# Substitutions in an antibody Fv modelled against a BolA family regulator

The binder covered a face of the target made of beta strands and the helices and loops beside them, mixing charged side chains with hydrophobic ones. The target was a BolA family transcriptional regulator from Pseudomonadota.

Target sequence: MIDPEQIKGWIAESLACDHVQVDGDGHHFEAVIVSPAFRGKSRVQQHQLVYAALGERMRADIHALSMKTFTPEDWQQAGRG

Starting Fv: VH: QVQLTESGPGLVAPSQSLSITCTVSGFSLTRYDVHWVRQPPGKGLEWLVVITKDGKTHYNSALKSRLSISKDNSKSQVFLKMNSLQTDDTAMYYCARGLLLSYWGQGTTLTVSS VL: DIELTQSPATLSVTPGDSVSLSCRASQSVGERLHWYQQKSHESPRLLIKYADMLASGIPSRFSGSGSGTDFTLSINSVETEDFGMYFCQQDSSSPYTFGGGTKLEIK

The two are predicted to dock like this:
């Protein structure tokens, strides 16, 4: 089964991230992704960038992924210390 | 399996100091933050302090003058010290892991009484 | 400090009912509002993170919504194991405060 650290690594390989956190049980995963690439994009567009970064792994290896996406600015405004 | 276990003195007299230890297993203190949270009997939760994976500390400002936190990464232990205890410091004390408080210890009871 | 006000203080229901619990913040916390369950004599358990993201291992009958100052935890078809205390918590600004709790009890 897939380790959350593998998903974190796959996202970080293809998407410049200030912060990535992935949790899960091998079937259902939750991710928090902070990236400058999300600037000026809608939530749907931001999620599409994450799906693109995962590529075929999203289809083949990951069953369910829920995510929260933030720009670095929104992450700092939302209480990042 | 992730586990946190608190240990402390149980009963302490007023004006004394509290020293409690959180021993962790199943994860490294270099990868996850650890928080302390307390709960007085029959009351809600109060966040006390965090020590981050990289060793930085952030204290609840109302308690900062009385609190200190440290850790030993190699022993998998986090240490909480609180000075000048009063009876209203009586509570269950928990340590919890993560950016979010996703894993909690069972807690250790502190009673401050003469 | 950011104050979190939970309502109602107590909610009495029959298993199978659907319920909503409210948490209001004294100032905006964005989406940095999390929900915990605490059963009698147990440690708190994380249910919902970042307002609406279900935590790992939590049944899908739990859901969260809201942003800014107004947040809701919903339980669709309450089960007997769901009775206990529910707390909201923010980590937008230190100190990371908790709400006073809502007790979910059997009618």
């Amino acid at each position: 089964m897939i380790d959350p650290e593998q998903i974190k690594g796959w996202i970080a390989e293809s998407l410049a991230c200030d912060h990535v956190q992935v949790d899960g049980d091998g079937h259902h995963f939750e991710a928090v992704i902070v990236s400058p690439a999300f600037r000026g994009k809608s939530r749907v567009q931001q999620h599409q960038l994450v799906y693109a970064a995962l590529g075929e792994r999203m289809r083949a290896d990951i069953h369910a992924l829920s995510m929260k996406t933030f720009t670095p600015e929104d992450w700092q405004q939302a209480g990042r210390g | 399996q992730v586990q946190l276990t608190e240990s402390g003195p149980g009963l302490v007299a007023p004006s004394q100091s509290l020293s409690i230890t959180c021993t962790v297993s199943g994860f490294s203190l270099t990868r996850y933050d650890v928080h302390w949270v307390r709960q007085p009997p029959g009351k809600g939760l109060e966040w006390l302090v965090v020590i981050t994976k990289d060793g930085k500390t952030h204290y609840n400002s109302a308690l900062k003058s009385r609190l200190s936190i440290s850790k030993d990464n190699s022993k998998s232990q986090v240490f909480l010290k609180m000075n000048s205890l009063q009876t209203d410091d009586t509570a269950m004390y928990y340590c919890a892991r993560g950016l979010l408080l996703s894993y909690w210890g069972q807690g250790t009871t502190l009673t401050v009484s003469s | 400090d950011i104050e979190l006000t939970q309502s109602p203080a107590t909610l009495s229901v029959t298993p199978g009912d659907s319920v909503s619990l409210s948490c209001r913040a004294s100032q905006s916390v964005g989406e940095r509002l999390h929900w915990y369950q605490q059963k009698s004599h147990e440690s708190p358990r994380l249910l919902i993170k970042y307002a609406d993201m279900l935590a790992s291992g939590i049944p899908s009958r739990f859901s969260g919504s809201g942003s800014g100052t107004d947040f809701t935890l919903s339980i669709n078809s309450v089960e007997t194991e769901d009775f206990g205390m529910y707390f909201c918590q923010q980590d937008s600004s230190s100190p990371y405060t908790f709400g006073g709790g809502t007790k979910l009890e059997i009618k």

All structures and binding effects here were model predictions, and experiments might show otherwise. Numbering is sequential along each chain. Binder residues are marked HC (heavy chain) or LC (light chain), and unmarked residues belong to the target.

Initially, LC CDR-L2 lay across the strands at Glu30, Val32 and Lys68, CDR-L1 reached the helix bearing Trp75, and HC Arg31 paired with Glu5. Each round began from the parent sequence, the best design up to that point.

Round 1. The predicted binding outcome for LC M53P and L54F, compared with the parent sequence, was a loss. LC Met53 had packed against Glu30, Met67 and Lys68, while LC Leu54 only grazed Glu30. The variant could not be placed with confidence. Proline may have shortened the reach and constrained CDR-L2, but the substitutions were not tested separately.

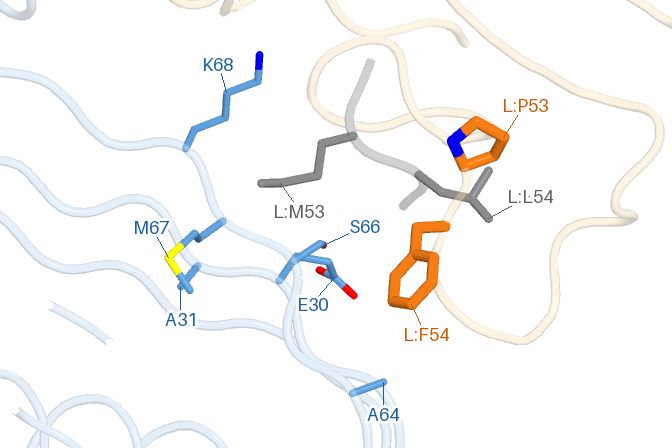
LC M53P and L54F near target Glu30, Met67 and Lys68, with old side chains gray, new ones orange and target residues blue. These views use one predicted model apiece and draw its polar contacts as dashes; the discussion ignores those that don't recur across predictions.

Round 2. With HC L99M and L101R, both in CDR-H3, the modelled hold on the target was tighter. HC Leu101 had made no lasting contact, whereas arginine hydrogen-bonded to Gln21 and formed a salt bridge with Asp23. HC Met99 lost the leucine's faint contacts, so a positive charge meeting an acidic patch was the likelier explanation. Both substitutions were carried forward.

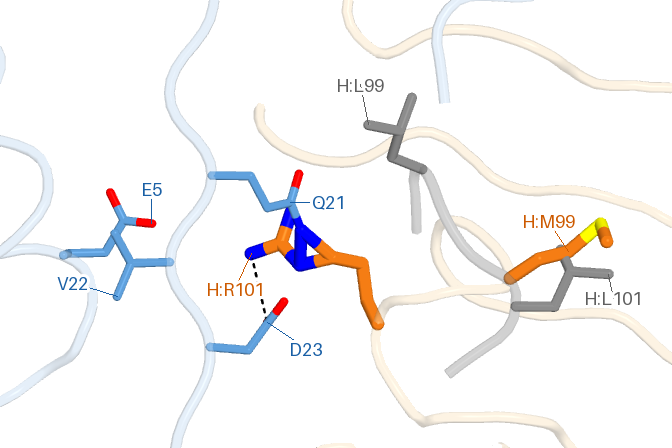
HC L101R and L99M near target Gln21 and Asp23.

Round 3. LC E31V and R32H made the binder stick much less tightly in the prediction. In CDR-L1, LC Glu31 had paired with Lys68, and LC Arg32 had hydrogen-bonded to Gln77 and the Trp75 backbone. No reliable pose emerged. Valine cannot form a salt bridge, though either substitution could have contributed.

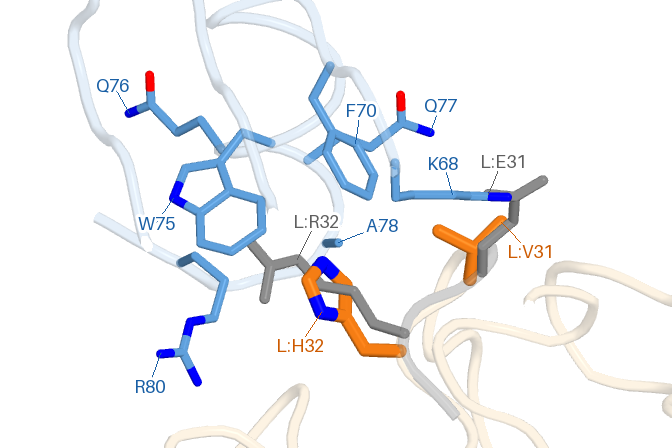
LC R32H and E31V near target Lys68, Trp75 and Gln77.

Round 4. For HC R101Y and LC Y50E, the computed outcome was a large loss. HC Arg101 had paired with Asp23, while LC Tyr50 had rested against Val32, Lys68, Phe70 and Trp75. The variant's placement was uncertain. Removing a charge pair while putting a carboxylate in largely hydrophobic surroundings plausibly hurt both sites.

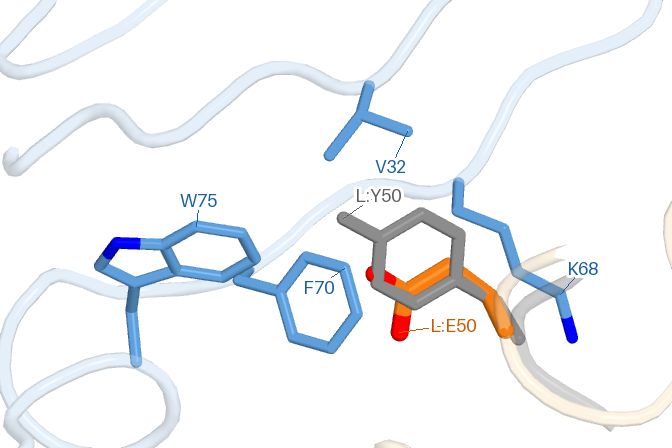
LC Y50E near target Val32, Lys68, Phe70 and Trp75.

Round 5. LC R32V alone left the predicted hold far looser. The arginine had lain against Trp75 and bonded to its backbone, and without it the model found no convincing pose. Valine's short side chain donates no hydrogen bond and probably could not do either job.

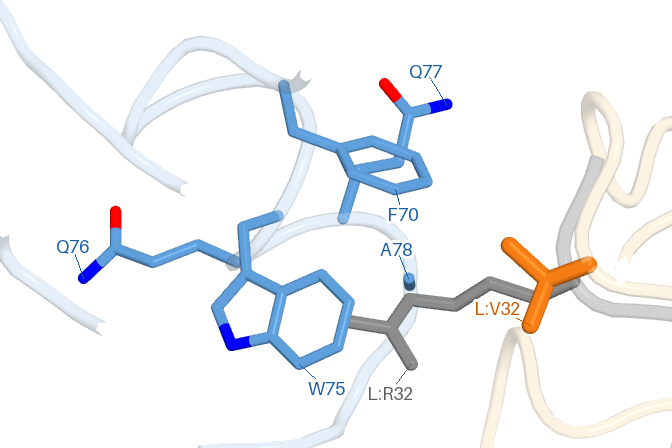
LC R32V near target Trp75 and Gln77.

Round 6. LC R32H, M53F and S92A were predicted to make the binder stick much more tightly. LC Phe53 kept the methionine's contacts and added Val32 and Ser66, as might suit a broad ring lying on strands. LC His32 retained the packing and backbone bond at Trp75, casting suspicion on E31V in round 3. LC Ala92 barely reached the target's tail. As the pose shifted, LC Glu31 met Phe70 and LC Lys49 left Asp23. The credit could not be divided, and all three substitutions entered the parent sequence.

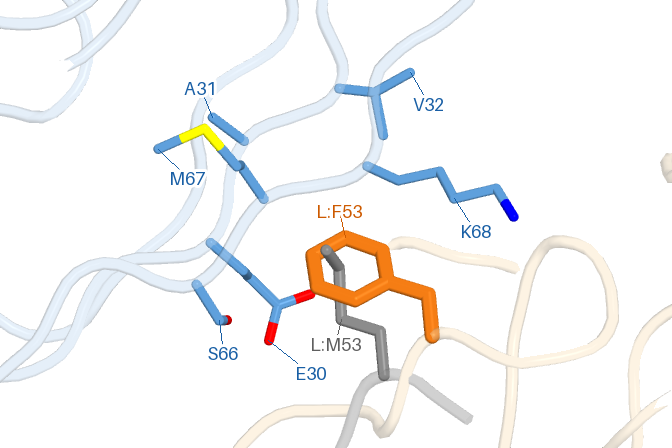
LC M53F near target Glu30, Val32, Ser66, Met67 and Lys68.

Round 7. The modelled result of HC R31K with LC K49N and F53V was a large loss. HC Lys31 only brushed Glu5, the arginine's former partner. LC Asn49 lost the salt bridge to Glu30, and LC Val53 packed against Lys68 alone. The binder also shifted, separating HC Arg101 from Asp23. Both charge pairing and packing had diminished, so no single cause stood out.

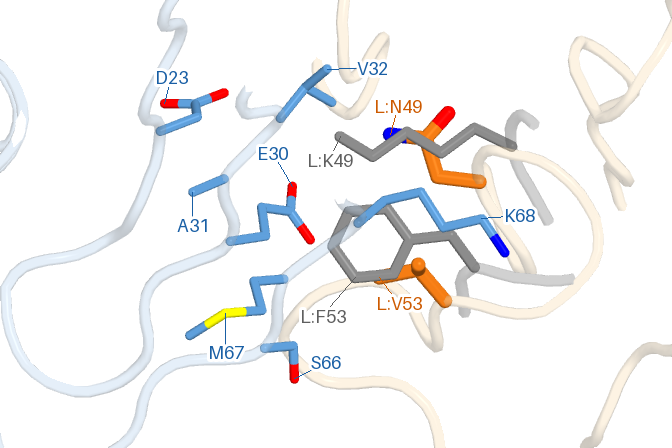
LC F53V and K49N near target Glu30, Val32 and Lys68.

Round 8. After LC S28R, the computed hold was neither tighter nor looser. Neither side chain made steady contact from this CDR-L1 position, so the added charge apparently had no partner. The parent sequence was retained.

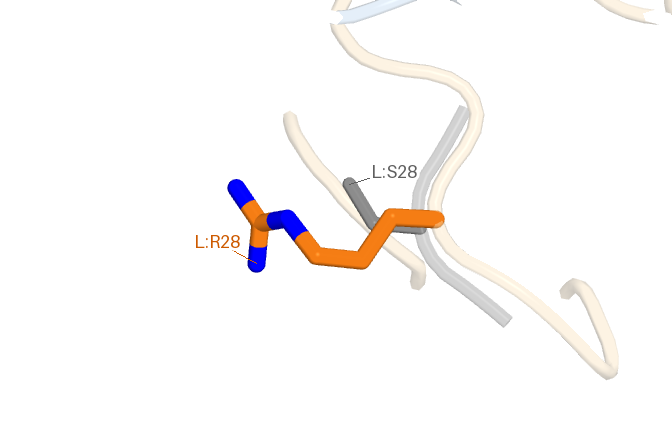
LC S28R, with no target residue close enough to draw.

Round 9. HC R101I and LC F53W made the binder stick less tightly in the model. LC Trp53 covered the same patch as phenylalanine, added Ala31 and hydrogen-bonded to Ser66. HC Ile101 lost the contacts with Gln21 and Asp23, although HC Met99 and HC Tyr32 reached those residues in a shifted pose. The missing salt bridge may have outweighed these additions, leaving tryptophan's own effect unknown.

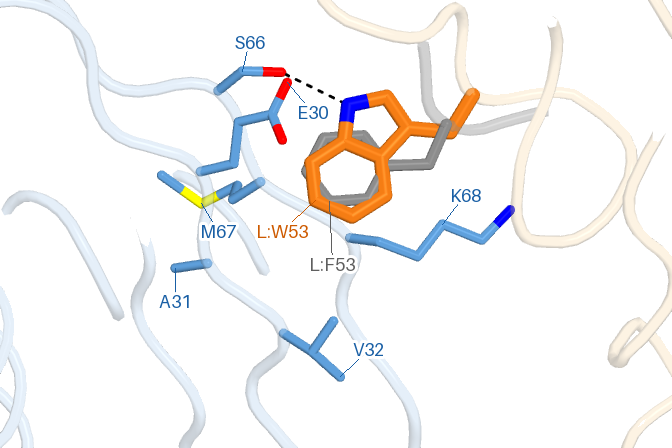
LC F53W near target Ala31, Val32, Ser66 and Lys68.

Round 10. Against the parent sequence, HC R97V with LC V29D and D52L gave a large predicted loss. HC Arg97 had barely touched Asp23 and LC Val29 had no steady contact, but LC Asp52 had bridged Arg43 and Lys68. No dependable pose was found. Putting leucine between these positive charges was the obvious suspect, though the other substitutions could have disturbed their loops.

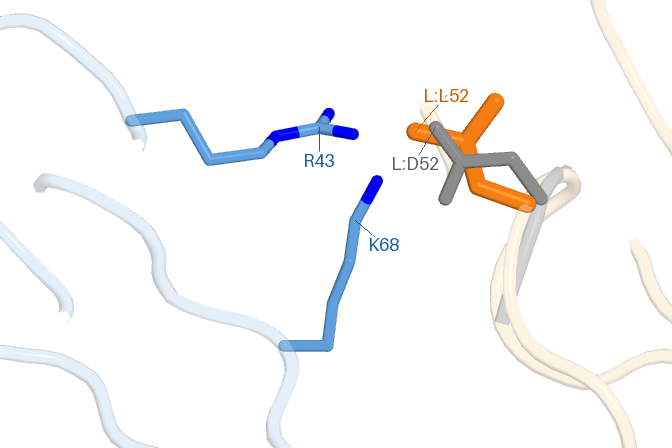
LC D52L near target Arg43 and Lys68.

Round 11. HC M99S tightened the predicted hold. The methionine had no stable contact, whereas serine hydrogen-bonded to Asp23. The pose changed, bringing HC Leu100 against Gln21, Glu30 and Ala31, while the HC Arg101–Asp23 and LC Lys49–Glu30 salt bridges broke. A small polar residue seemingly let CDR-H3 settle more favorably on the strands. This variant became the parent sequence.

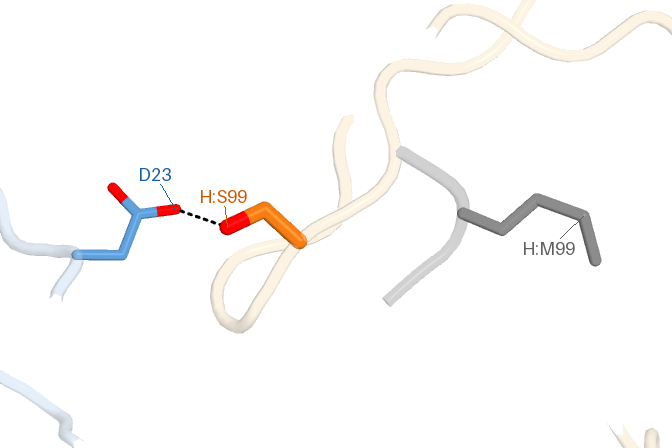
HC M99S near target Asp23.

Round 12. With LC V29I, the binder was expected to stick about as before. Both residues only grazed Ala78, so the extra methyl group appeared to add little. The substitution was not kept.

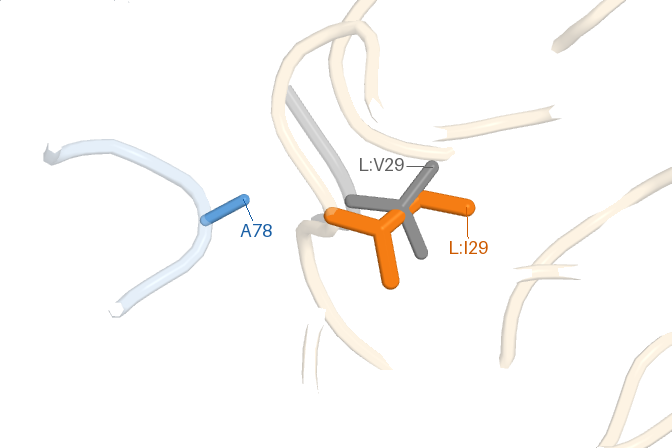
LC V29I near target Ala78.

Round 13. The computed outcome for HC D54K and LC S93T was a wash. The charge reversal in CDR-H2 made no steady contact, and LC Thr93 merely brushed Ala78 and Arg80. HC Tyr32 gained packing against Asp23 without evident benefit. Both substituted sites seemed peripheral, and the parent sequence stood.

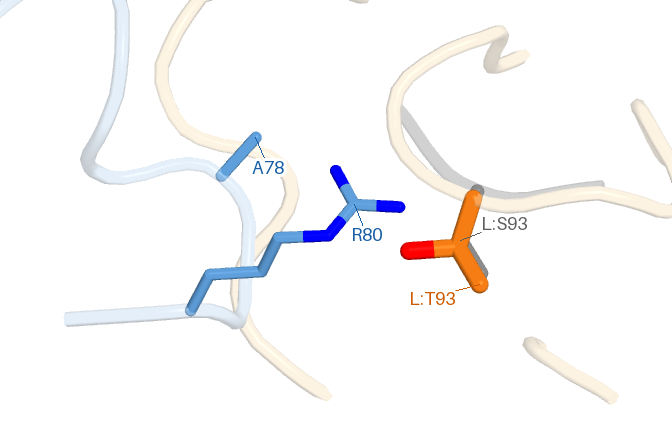
LC S93T near target Ala78 and Arg80.

Round 14. LC Y50R, A92V and S94T left the modelled hold far looser. LC Tyr50 had combined hydrophobic packing with a hydrogen bond to Gln21, LC Ala92 had rested on Ala78, and LC Ser94 had no steady partner. The model could not settle on a pose. Arginine beside Lys68 may have been repelled, and valine may have crowded Ala78.

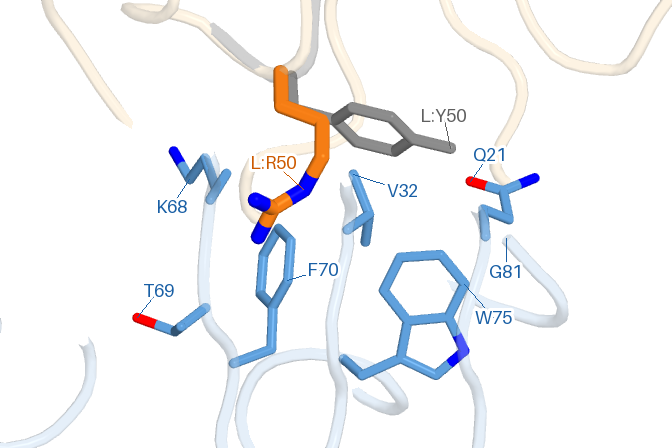
LC Y50R near target Gln21, Val32, Lys68, Phe70 and Trp75.

Round 15. By itself, LC F53T was predicted to make the binder stick much less tightly. Threonine barely touched Ser66, Met67 and Lys68, and lost Glu30 and Val32. In the altered pose, HC Ser99 traded Asp23 for Gln21, and HC Leu100 left Gln21 and Ala31. This suggested that bulk at LC position 53 helped seat both chains, consistent with round 7.

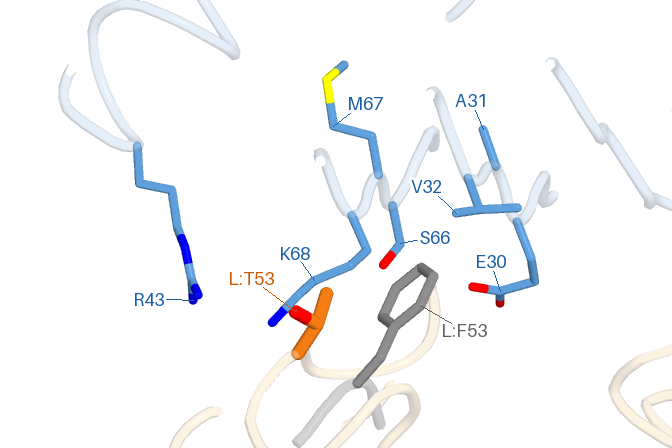
LC F53T near target Glu30, Val32, Ser66, Met67 and Lys68.

Round 16. For HC L100P with LC D91T and Y96H, the predicted outcome was a large loss. HC Pro100 gave up the leucine's packing on the strands, and HC Ser99 and HC Arg101 lost Asp23 as the binder moved. Previously without contacts, LC position 91 gained a backbone bond to Gly79 and LC position 96 packed on Arg80. These tail contacts and renewed light-chain bonds to Glu30 apparently could not compensate.

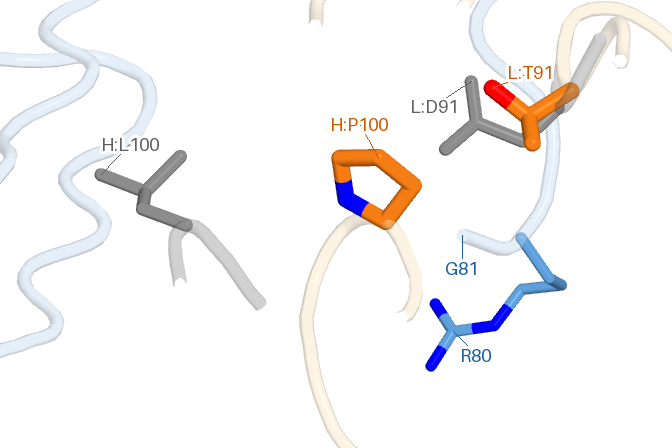
HC L100P and LC D91T, with target Arg80 and Gly81.

Round 17. With HC Y32L and L100Y plus LC Y50S, the computed hold was far looser. HC Tyr32 had only skimmed Asp23, but HC Leu100 and LC Tyr50 had both packed against Val32. No trustworthy pose resulted. Tyrosine may have overfilled the leucine's space, while serine was probably too small to replace an aromatic ring.

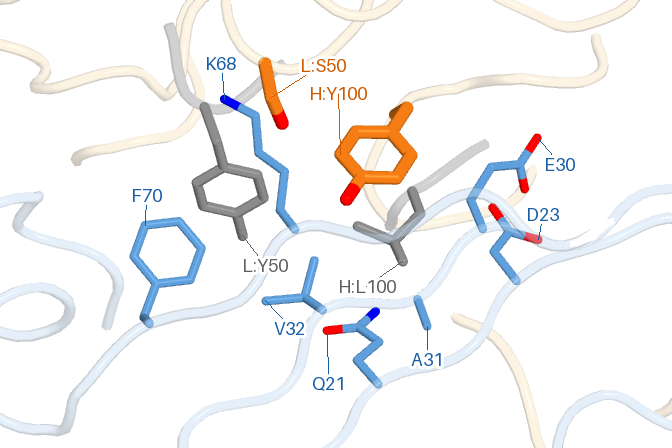
HC L100Y and LC Y50S near target Gln21, Val32, Lys68 and Phe70.

Round 18. LC D52E made the binder stick much less tightly in the prediction. The aspartate had paired with Arg43 and Lys68, and the variant had no well-defined pose despite keeping the charge. The contacts did not show why, but glutamate's extra methylene may have misplaced the carboxylate.

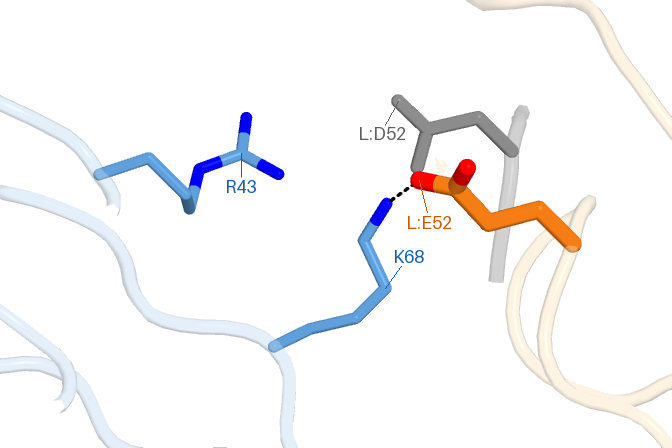
LC D52E near target Arg43 and Lys68.

The best design overall came from round 11 and carried HC L99S and L101R with LC R32H, M53F and S92A. Its interface was modelled with confidence, and its predicted binding was far better than at the start.

Final Fv: VH: QVQLTESGPGLVAPSQSLSITCTVSGFSLTRYDVHWVRQPPGKGLEWLVVITKDGKTHYNSALKSRLSISKDNSKSQVFLKMNSLQTDDTAMYYCARGSLRSYWGQGTTLTVSS VL: DIELTQSPATLSVTPGDSVSLSCRASQSVGEHLHWYQQKSHESPRLLIKYADFLASGIPSRFSGSGSGTDFTLSINSVETEDFGMYFCQQDASSPYTFGGGTKLEIK

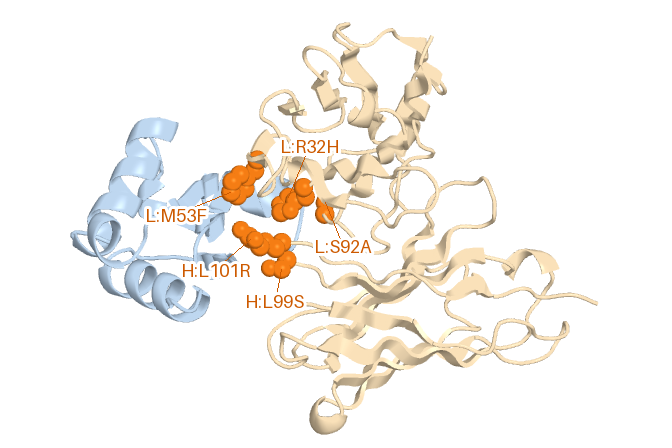
The final complex, with the target pale blue, the binder pale orange and side chains differing from the start as orange spheres.

The predictions favored hydrophobic cover over the strands around Val32: a large ring at LC Phe53, leucine at HC position 100, and LC Tyr50 extending to Phe70 and Trp75. At Trp75, they favored a side chain able to both pack and hydrogen-bond, such as LC His32.

Around this center, they favored complementary charges. LC Asp52 met Arg43 and Lys68, and LC Glu31 also paired with Lys68. On the acidic side, HC Arg31 met Asp3 and Glu5, HC Arg97 and the small HC Ser99 engaged Asp23, and HC Arg101 finished paired with Asp25 and Glu30.

The clearest things to avoid, each a predicted loss on its own, were threonine at LC position 53, valine at LC position 32 and glutamate at LC position 52. Replacing LC Tyr50, HC Leu100 or HC Arg101 also accompanied predicted losses, though always alongside other substitutions. Added charge at sites that did not reach the target brought no computed benefit.